Side-chain changes in a minibinder against a TIGR02453 family protein

The most distinctive residue at this site was a phenylalanine in an arginine-rich loop of the target, a TIGR02453 family protein from the Terrabacteria group. All structures and binding effects here were computed, and none was tested experimentally.

Target sequence: MSRFEGFDAQVPEWFVGLEADNSKTYFDAHRPYYERAVRGQLTALLADLSEELGGETKIFRQNRDVRFSVDKSPYKTQTYGILSGSTLTPAGLYVGISADGLTAGGGYWRMERDQLERYRSAVADDERGADLAARTAEVEAAGLEQWGESLATAPRGYPRDHPRIEMLRRKSVTFGRRLPVGDGIGATEGRTFVAGTWTSSAPVLHWLDTHVGPTTAPPRRR

Starting minibinder, 92 residues: MIIQYRVDDIEKFKEKLLKVDADVVFDGNDITISVDDSDDDDSYEILGEYDPETKILVADLGNKTNLDRLEIIELANNFAEFDGIKIVDPDE

The two are predicted to dock like this:
């Protein structure tokens, strides 16, 4: 049974209000709407997607950690979560809601050093690197945008004129898109948008899962 | 997540760290920052190793963390907002 009912037209206004007055007093006064129409609906959306695709959901806290930030605003201006271990990928799949709309995406957001080494080795290989380039083109033709940061220059140990130098410079490989809320996002529209986005990113996710995979750093302490 | 920073004035950085609402321990060139806030589920530990000859601080932001990956990225960038501190990439 579907849990997600949609995002109503007032969701962007709630975020704009929070952005204009990012304070505990303001947030507490507007918390009932957040819990029902923002976090509550995102939670329901992830639950429906988990039922369809498998995997486990997590919604992240709304508070920012401002201890080390110059910007002392206590709240995030987006609400987001992940689906992990779905049938599409063992990695996490992102979904979030903000004043700018519903965002969905997938990929490796910041590769650890061991992952970067495997990634660069695979990109430098002519067959595997060309395969990623083709998959990237496929994902972009489906309407997804590439996000993330790159090194300013060639990675150490790679020539600046390498045919895939721009791919070698990447520190993350992520793709996604956004759907504005407009007059509201209906339940079917929102589920279809997110599932469709995640599915469209799968060619690159499969390449990453095959050639890069999870970090092999030692397990964290309890 | 391991991040490297160039820290021009480590003593000034340490003074700023002691004003943050976190448990900070200095042991020689080692810096440990611990945050434990069970109410907000944002507990984490940062382990730093500073080399005074190169002025490079190597920080492990992913040790004992409940923060999501986007939050760890934001945390890493927040240190670069401190005066005299810059993220450096060892691969460049």
């Amino acid at each position: 049974m579907s849990r997600f009912e949609g995002f109503d037209a007032q969701v962007p206004e709630w975020f704009v209000g929070l952005e204009a007055d990012n304070s505990k007093t303001y947030f507490d006064a507007h918390r009932p709407y957040y819990e029902r129409a923002v976090r509550g609906q995102l939670t329901a959306l992830l639950a429906d997607l988990s039922e369809e695709l498998g995997g486990e959901t997590k919604i992240f806290r709304q508070n920012r950690d401002v201890r080390f930030s110059v910007d002392k605003s206590p709240y995030k201006t987006q609400t987001y979560g992940i689906l992990s271990g779905s049938t599409l990928t063992p990695a996490g799949l992102y979904v979030g809601i903000s004043a700018d709309g519903l965002t969905a995406g997938g990929g490796y957001w910041r590769m650890e050093r061991d992952q970067l080494e495997r990634y660069r080795s695979a990109v430098a290989d002519d067959e595997r690197g060309a395969d990623l380039a083709a998959r990237t083109a496929e994902v972009e033709a489906a309407g997804l945008e590439q996000w993330g940061e790159s090194l300013a220059t060639a990675p150490r140990g790679y020539p600046r004129d390498h045919p895939r130098i721009e791919m070698l410079r990447r520190k993350s490989v992520t793709f996604g898109r956004r759907l504005p809320v407009g007059d509201g996002i209906g339940a079917t529209e929102g589920r279809t948008f997110v599932a469709g986005t995640w599915t469209s990113s799968a060619p690159v996710l499969h390449w990453l899962d095959t050639h890069v995979g999870p970090t092999t750093a030692p397990p964290r302490r309890r | 997540m391991i991040i490297q920073y160039r820290v021009d004035d480590i003593e000034k950085f340490k003074e700023k760290l002691l004003k943050v609402d976190a448990d900070v321990v200095f042991d020689g060139n080692d810096i440990t920052i611990s945050v434990d806030d069970s109410d907000d589920d944002d507990s984490y530990e940062i382990l730093g190793e500073y080399d005074p000859e190169t002025k490079i601080l190597v920080a492990d932001l992913g040790n004992k963390t409940n923060l999501d990956r986007l939050e760890i990225i934001e945390l890493a960038n927040n240190f670069a907002e401190f005066d005299g501190i810059k993220i450096v990439d060892p691969d460049e």

The first variant changed binder aspartate 83 to phenylalanine in the second helix, where the aspartate had no steady target contact. This was predicted to improve binding. The new ring packed against target Phe68, probably extending the hydrophobic cluster around it, and this variant became the current lead.

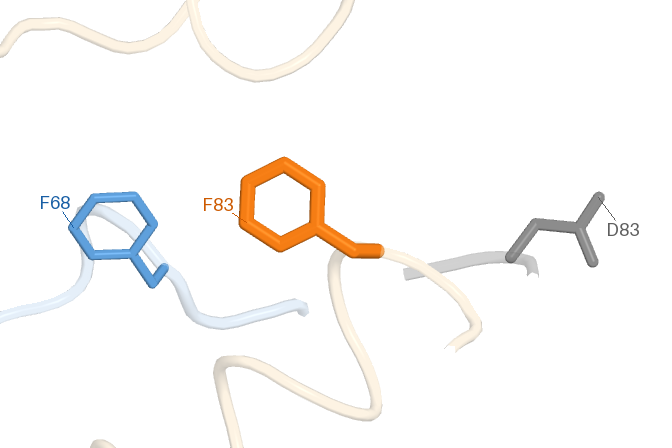
Aspartate 83 to phenylalanine beside target Phe68, with the old side chain in gray (overlaid on the new pose), the new one in orange and the target in blue. The close-ups each come from a single predicted structure, whose polar contacts are dashed; the text follows the consensus of the predictions, so the two can differ.

Next came methionine 1 to glutamate in the binder's first strand, where the methionine rested against target Arg110. Relative to the current lead, this made a poorer predicted binder. The glutamate formed a salt bridge with Arg110 but sat near target Glu112, which lost its bridge to binder Arg69. Repulsion may have outweighed the new pairing.

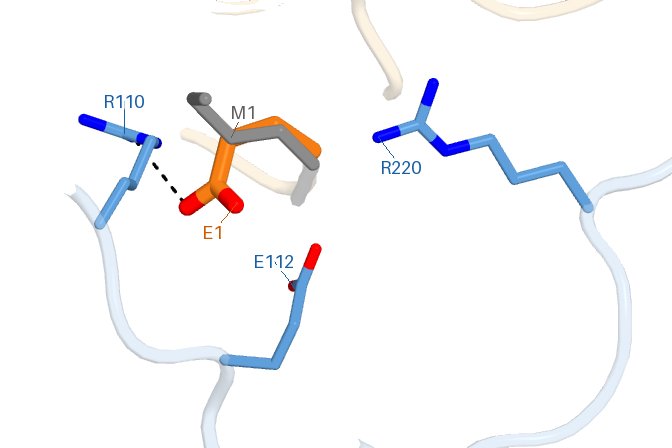
Methionine 1 to glutamate, with target Arg110, Glu112 and Arg220.

Binder phenylalanine 83, which lay against target Phe68, was then changed to isoleucine. With this change, affinity was expected to decrease. Isoleucine made no lasting contact, suggesting that hydrophobicity was not enough without the ring's reach.

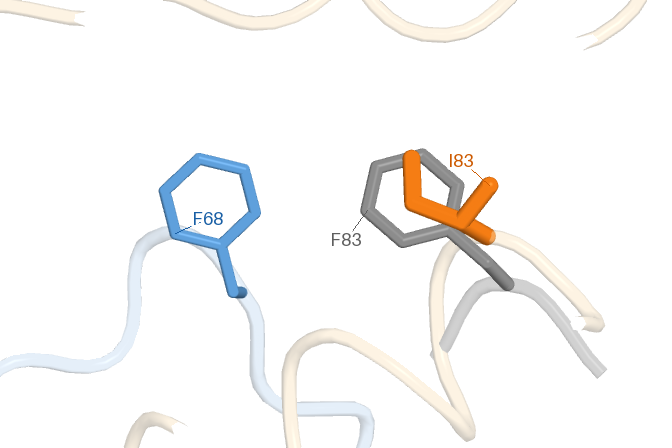
Phenylalanine 83 to isoleucine, with target Phe68.

In the loop before the binder's second helix, aspartate 68 to histidine replaced a residue that touched target Phe60. The prediction was an improvement. Histidine kept that contact and added target Lys58 and Ile82, so a ring probably suited this largely nonpolar patch better than a small carboxylate. The change was carried forward.

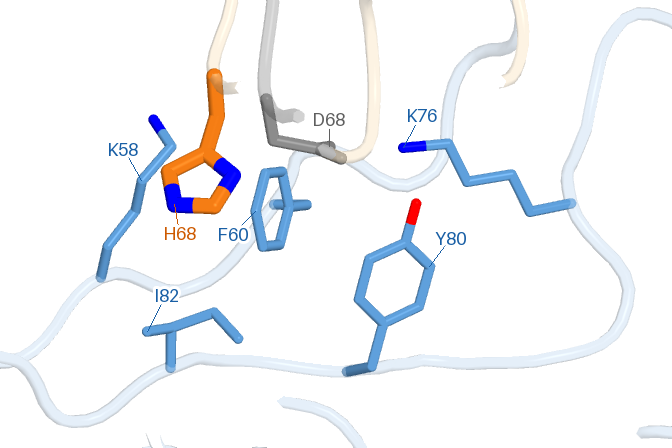
Aspartate 68 to histidine, with target Lys58, Phe60 and Ile82.

The next variant paired leucine 70 to tyrosine with asparagine 78 to histidine, both in the second helix. The leucine had touched target Trp109, and the asparagine target Ser69. Together they were predicted to impair binding. Both contacts survived, and the tyrosine also reached target Phe60 and Ile82, although binder Asp89 lost its salt bridge to target Lys171. The local contacts did not explain the result.

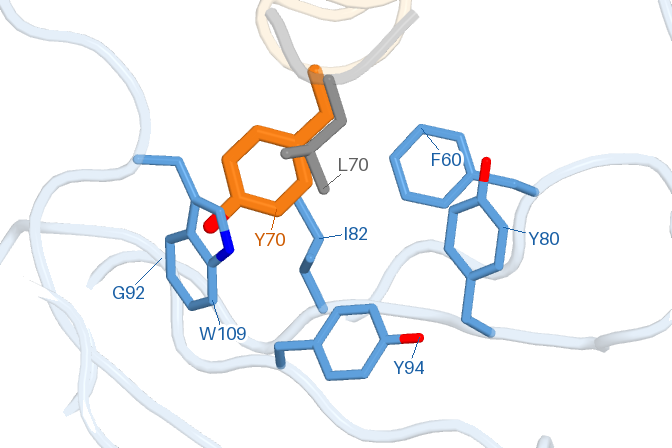
Leucine 70 to tyrosine, with target Phe60, Ile82, Tyr94 and Trp109.

In the binder's fourth strand, aspartate 42 to isoleucine replaced a salt-bridge partner of target Arg61. The modeled result was a binder about equivalent to the current lead. Isoleucine packed against target Arg61 and Asp65, perhaps trading charge pairing for packing of similar value. The current lead kept its aspartate.

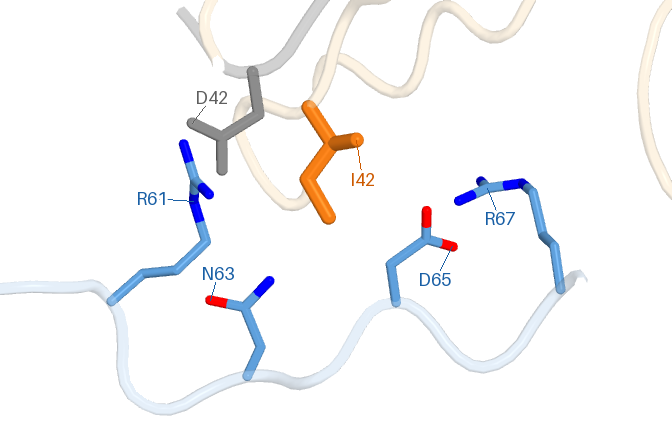
Aspartate 42 to isoleucine, with target Arg61, Asn63, Asp65 and Arg67.

Isoleucine 2 to alanine, in the first strand, came together with leucine 70 to alanine. The old side chains had rested on target Arg220 and Trp109, respectively. With both changes, computed affinity fell. Binder Ala2 only grazed target Glu112, and Ala70 hardly reached Trp109, while binder Leu17, Ile33 and Tyr44 slipped off target Phe68. Lost packing was a plausible cause, though neither change could be singled out.

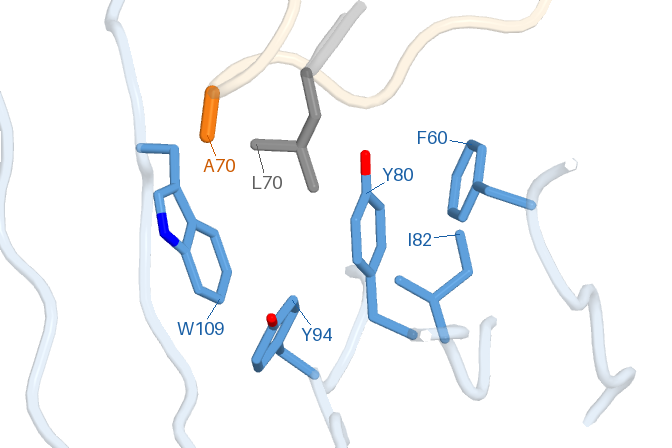
Leucine 70 to alanine, with target Ile82, Tyr94 and Trp109.

Phenylalanine 82 to serine altered a second-helix residue lying against target Phe68 and Ser69. This was predicted to be a large setback. Serine still touched both, but binder Leu17 lost contact with Phe68. A small polar group presumably could not bury the target's ring as phenylalanine had.

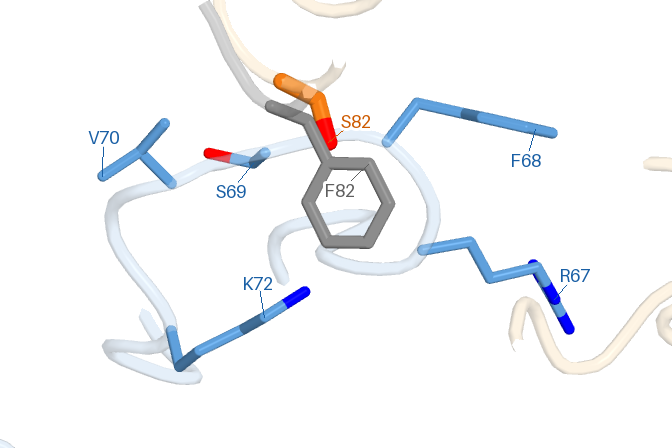
Phenylalanine 82 to serine, with target Arg67, Phe68, Ser69 and Val70.

In the binder's third strand, aspartate 30 to glutamate lengthened a side chain that touched target Arg222. It made essentially no difference to predicted binding. The glutamate had no consistent partner, suggesting that the old contact contributed little, and the change was not kept.

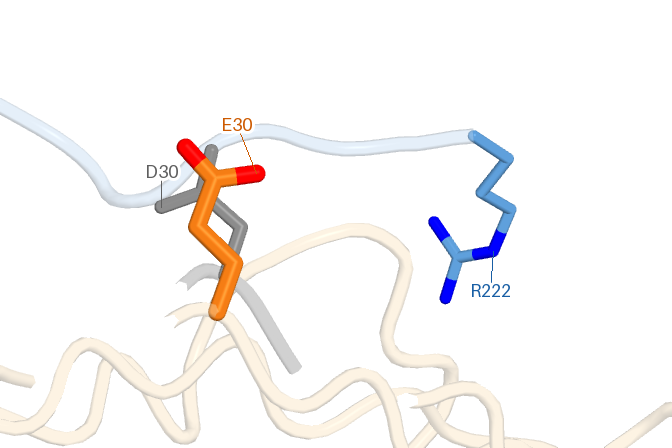
Aspartate 30 to glutamate, with target Arg222.

Arginine 69 to tyrosine and glutamate 71 to aspartate were combined in the second helix. The arginine had hydrogen-bonded to the backbone of target Arg110 and paired with target Glu112, while the glutamate lay against target Phe60. Compared with the current lead, the pair gave a poorer modeled binder. Tyrosine gave up both polar links and leaned on target Trp109, and aspartate bonded to target Lys76 and Tyr80. Binder Ile73 also left Arg110, so a looser hold there may have mattered, but the two effects could not be separated.

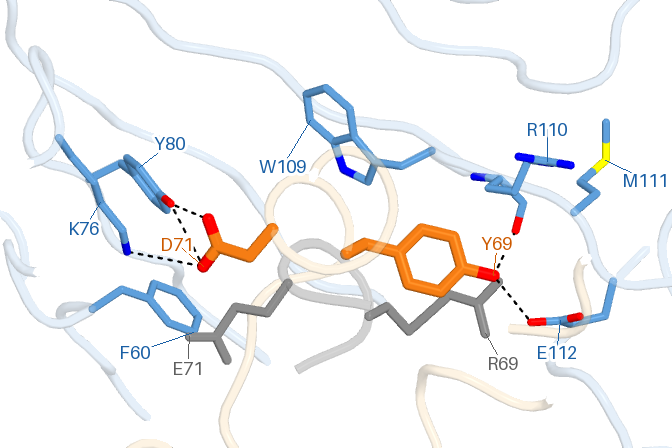
Arginine 69 to tyrosine and glutamate 71 to aspartate, with target Lys76, Tyr80, Trp109, Arg110 and Glu112.

Another pair was glutamate 49 to asparagine, in the fourth strand, and phenylalanine 82 to asparagine. The glutamate had only brushed target Arg220 and Arg222, and the ring had sat against target Phe68 and Ser69. Affinity was expected to drop with these changes. Binder Asn82 retained both neighbors, but Leu17 again came away from Phe68, and binder Asp21 lost its backbone hydrogen bond to target Arg67. This fitted the serine result, without isolating position 82.

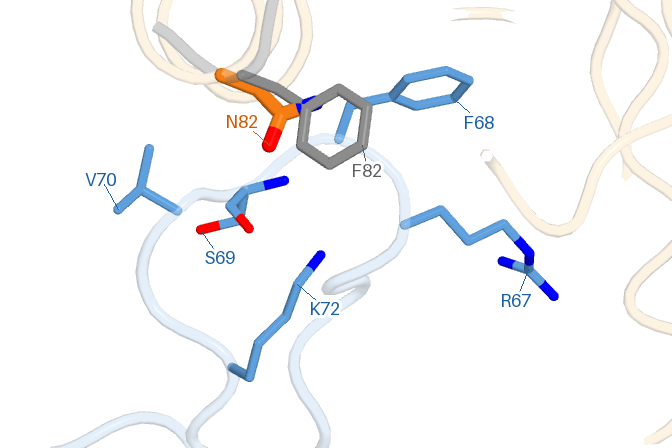
Phenylalanine 82 to asparagine, with target Arg67, Phe68 and Ser69.

Aspartate 42 to isoleucine then returned alongside arginine 69 to glutamine. The old residues had formed salt bridges with target Arg61 and Glu112, respectively, and the arginine had also bonded to the backbone of target Arg110. The combination was a predicted improvement. Isoleucine again met target Arg61 and Asp65, and glutamine kept the backbone bond without the salt bridge. Since the isoleucine alone had been neutral, glutamine probably supplied the gain, by itself or in combination, perhaps by removing positive charge near an arginine-rich surface. Both changes entered the current lead.

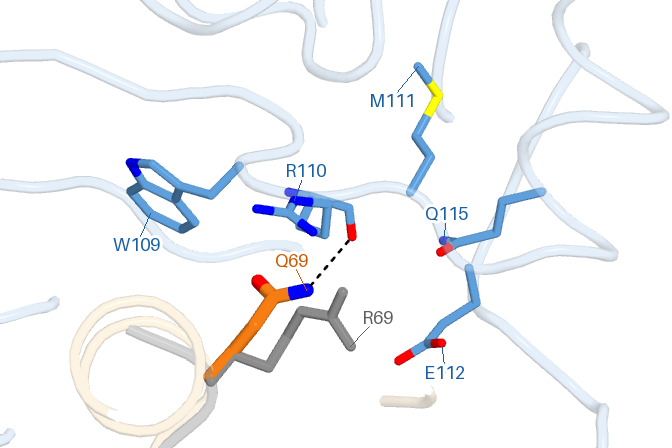
Arginine 69 to glutamine, with target Trp109, Arg110 and Glu112.

Glutamate 71 to phenylalanine replaced a binder residue that now touched target Phe60 and paired with target Arg61. This was computed to weaken binding. The ring lost both contacts and settled against target Asp65, probably a poor substitute for the charge pair.

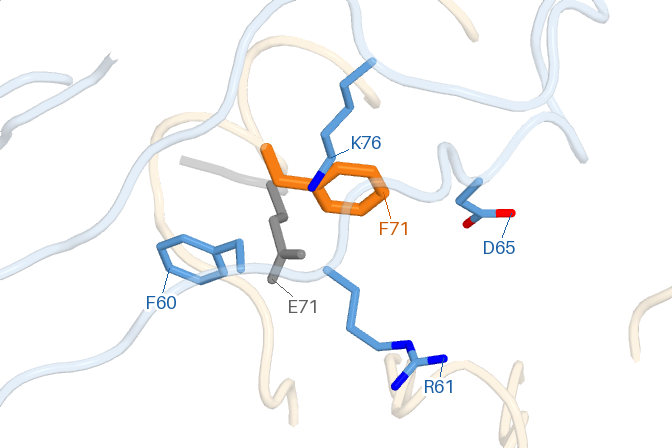
Glutamate 71 to phenylalanine, with target Phe60, Arg61, Asp65 and Lys76.

Further along that helix, isoleucine 73 to glutamate altered a residue packed against target Trp109 and Arg110. Relative to the current lead, the predicted binder was poorer. Glutamate touched only Arg110 and formed no salt bridge, so the position appeared to need nonpolar bulk.

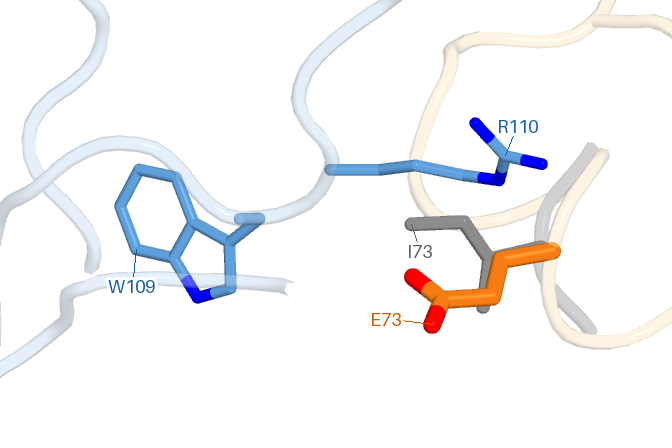
Isoleucine 73 to glutamate, with target Trp109 and Arg110.

In the binder's C-terminal tail, aspartate 89 to isoleucine replaced a residue that touched target Leu151 and paired with target Lys171. With this change, modeled affinity decreased. The Leu151 contact remained, but the salt bridge disappeared, as did one between binder Asp91 and target Arg113. Charge pairing likely helped seat the tail.

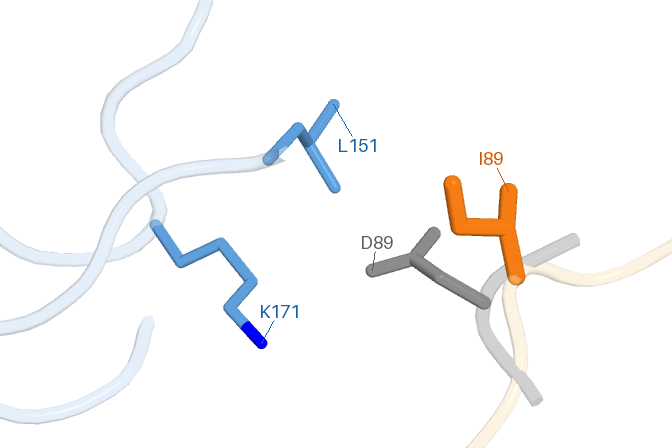
Aspartate 89 to isoleucine, with target Leu151 and Lys171.

Isoleucine 2 to aspartate revisited the binder residue resting on target Arg220. The prediction was a wash. Aspartate formed a salt bridge with the same arginine, apparently an even exchange for the packing, and the current lead stayed as it was.

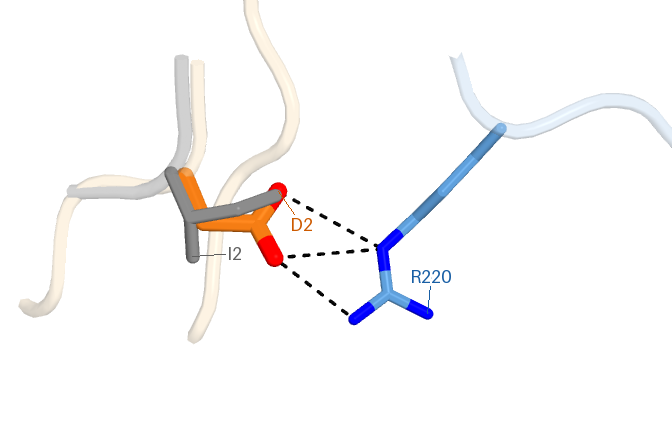
Isoleucine 2 to aspartate, with target Arg220.

Leucine 70 to alanine was also combined with glutamate 92 to aspartate, at the binder's C-terminus. The leucine had nestled among target Ile82, Tyr94 and Trp109, and the glutamate had touched target Leu151 and hydrogen-bonded to Ala152, Thr153 and Arg156. The pair was predicted to impair binding severely. Alanine made no steady contact, while aspartate held Leu151 and Thr153 but lost the bonds to Ala152 and Arg156. Shortening probably loosened both patches, in unknown proportions.

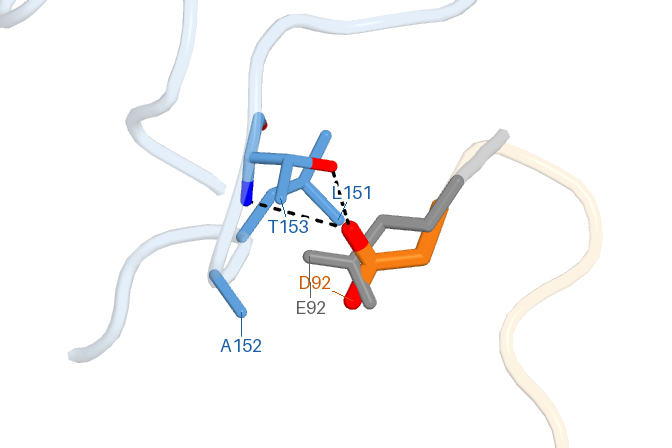
Glutamate 92 to aspartate, with target Leu151, Ala152 and Thr153.

The best design overall carried aspartate 42 to isoleucine, aspartate 68 to histidine, arginine 69 to glutamine and aspartate 83 to phenylalanine. It ranked far above the start in predicted binding, and its interface was modeled with confidence.

Final sequence: MIIQYRVDDIEKFKEKLLKVDADVVFDGNDITISVDDSDDDISYEILGEYDPETKILVADLGNKTNLHQLEIIELANNFAEFFGIKIVDPDE

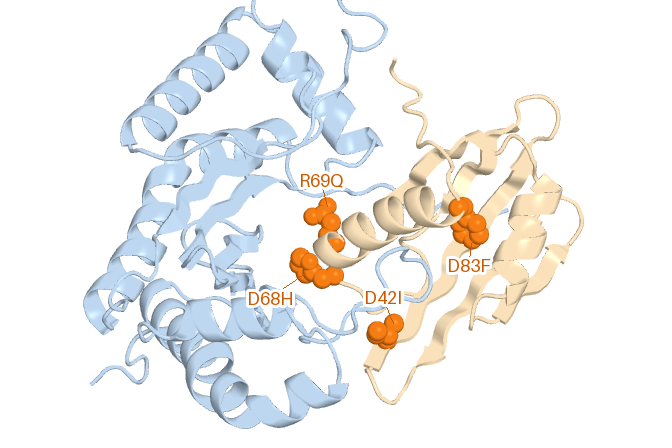
The final complex, with the target in pale blue, the binder in pale orange and the side chains that differ from the start as orange spheres.

The predictions favored a hydrophobic pocket around target Phe68, with aromatic rings at binder positions 82 and 83 joining Leu17, Val20, Ile33, Tyr44, Leu75 and Phe79. Near target Trp109, they favored aliphatic side chains, binder Leu70 and Ile73, although position 70 was only ever changed alongside another. They also preferred histidine at binder position 68 against target Phe60 and, with Ile42 present, a neutral glutamine at 69 bonding to the target backbone.

Acids were favored at binder positions 71 and 89, opposite target Arg61 and Lys171, while binder Asp91 and Glu92 supplied further polar contacts in the tail. Binder positions 2, 30 and 42 tolerated the single changes tried. The models argued against shrinking the hydrophobic anchors or making them polar, placing an acid beside target Glu112, and swapping the acids at 71 or 89 for nonpolar side chains.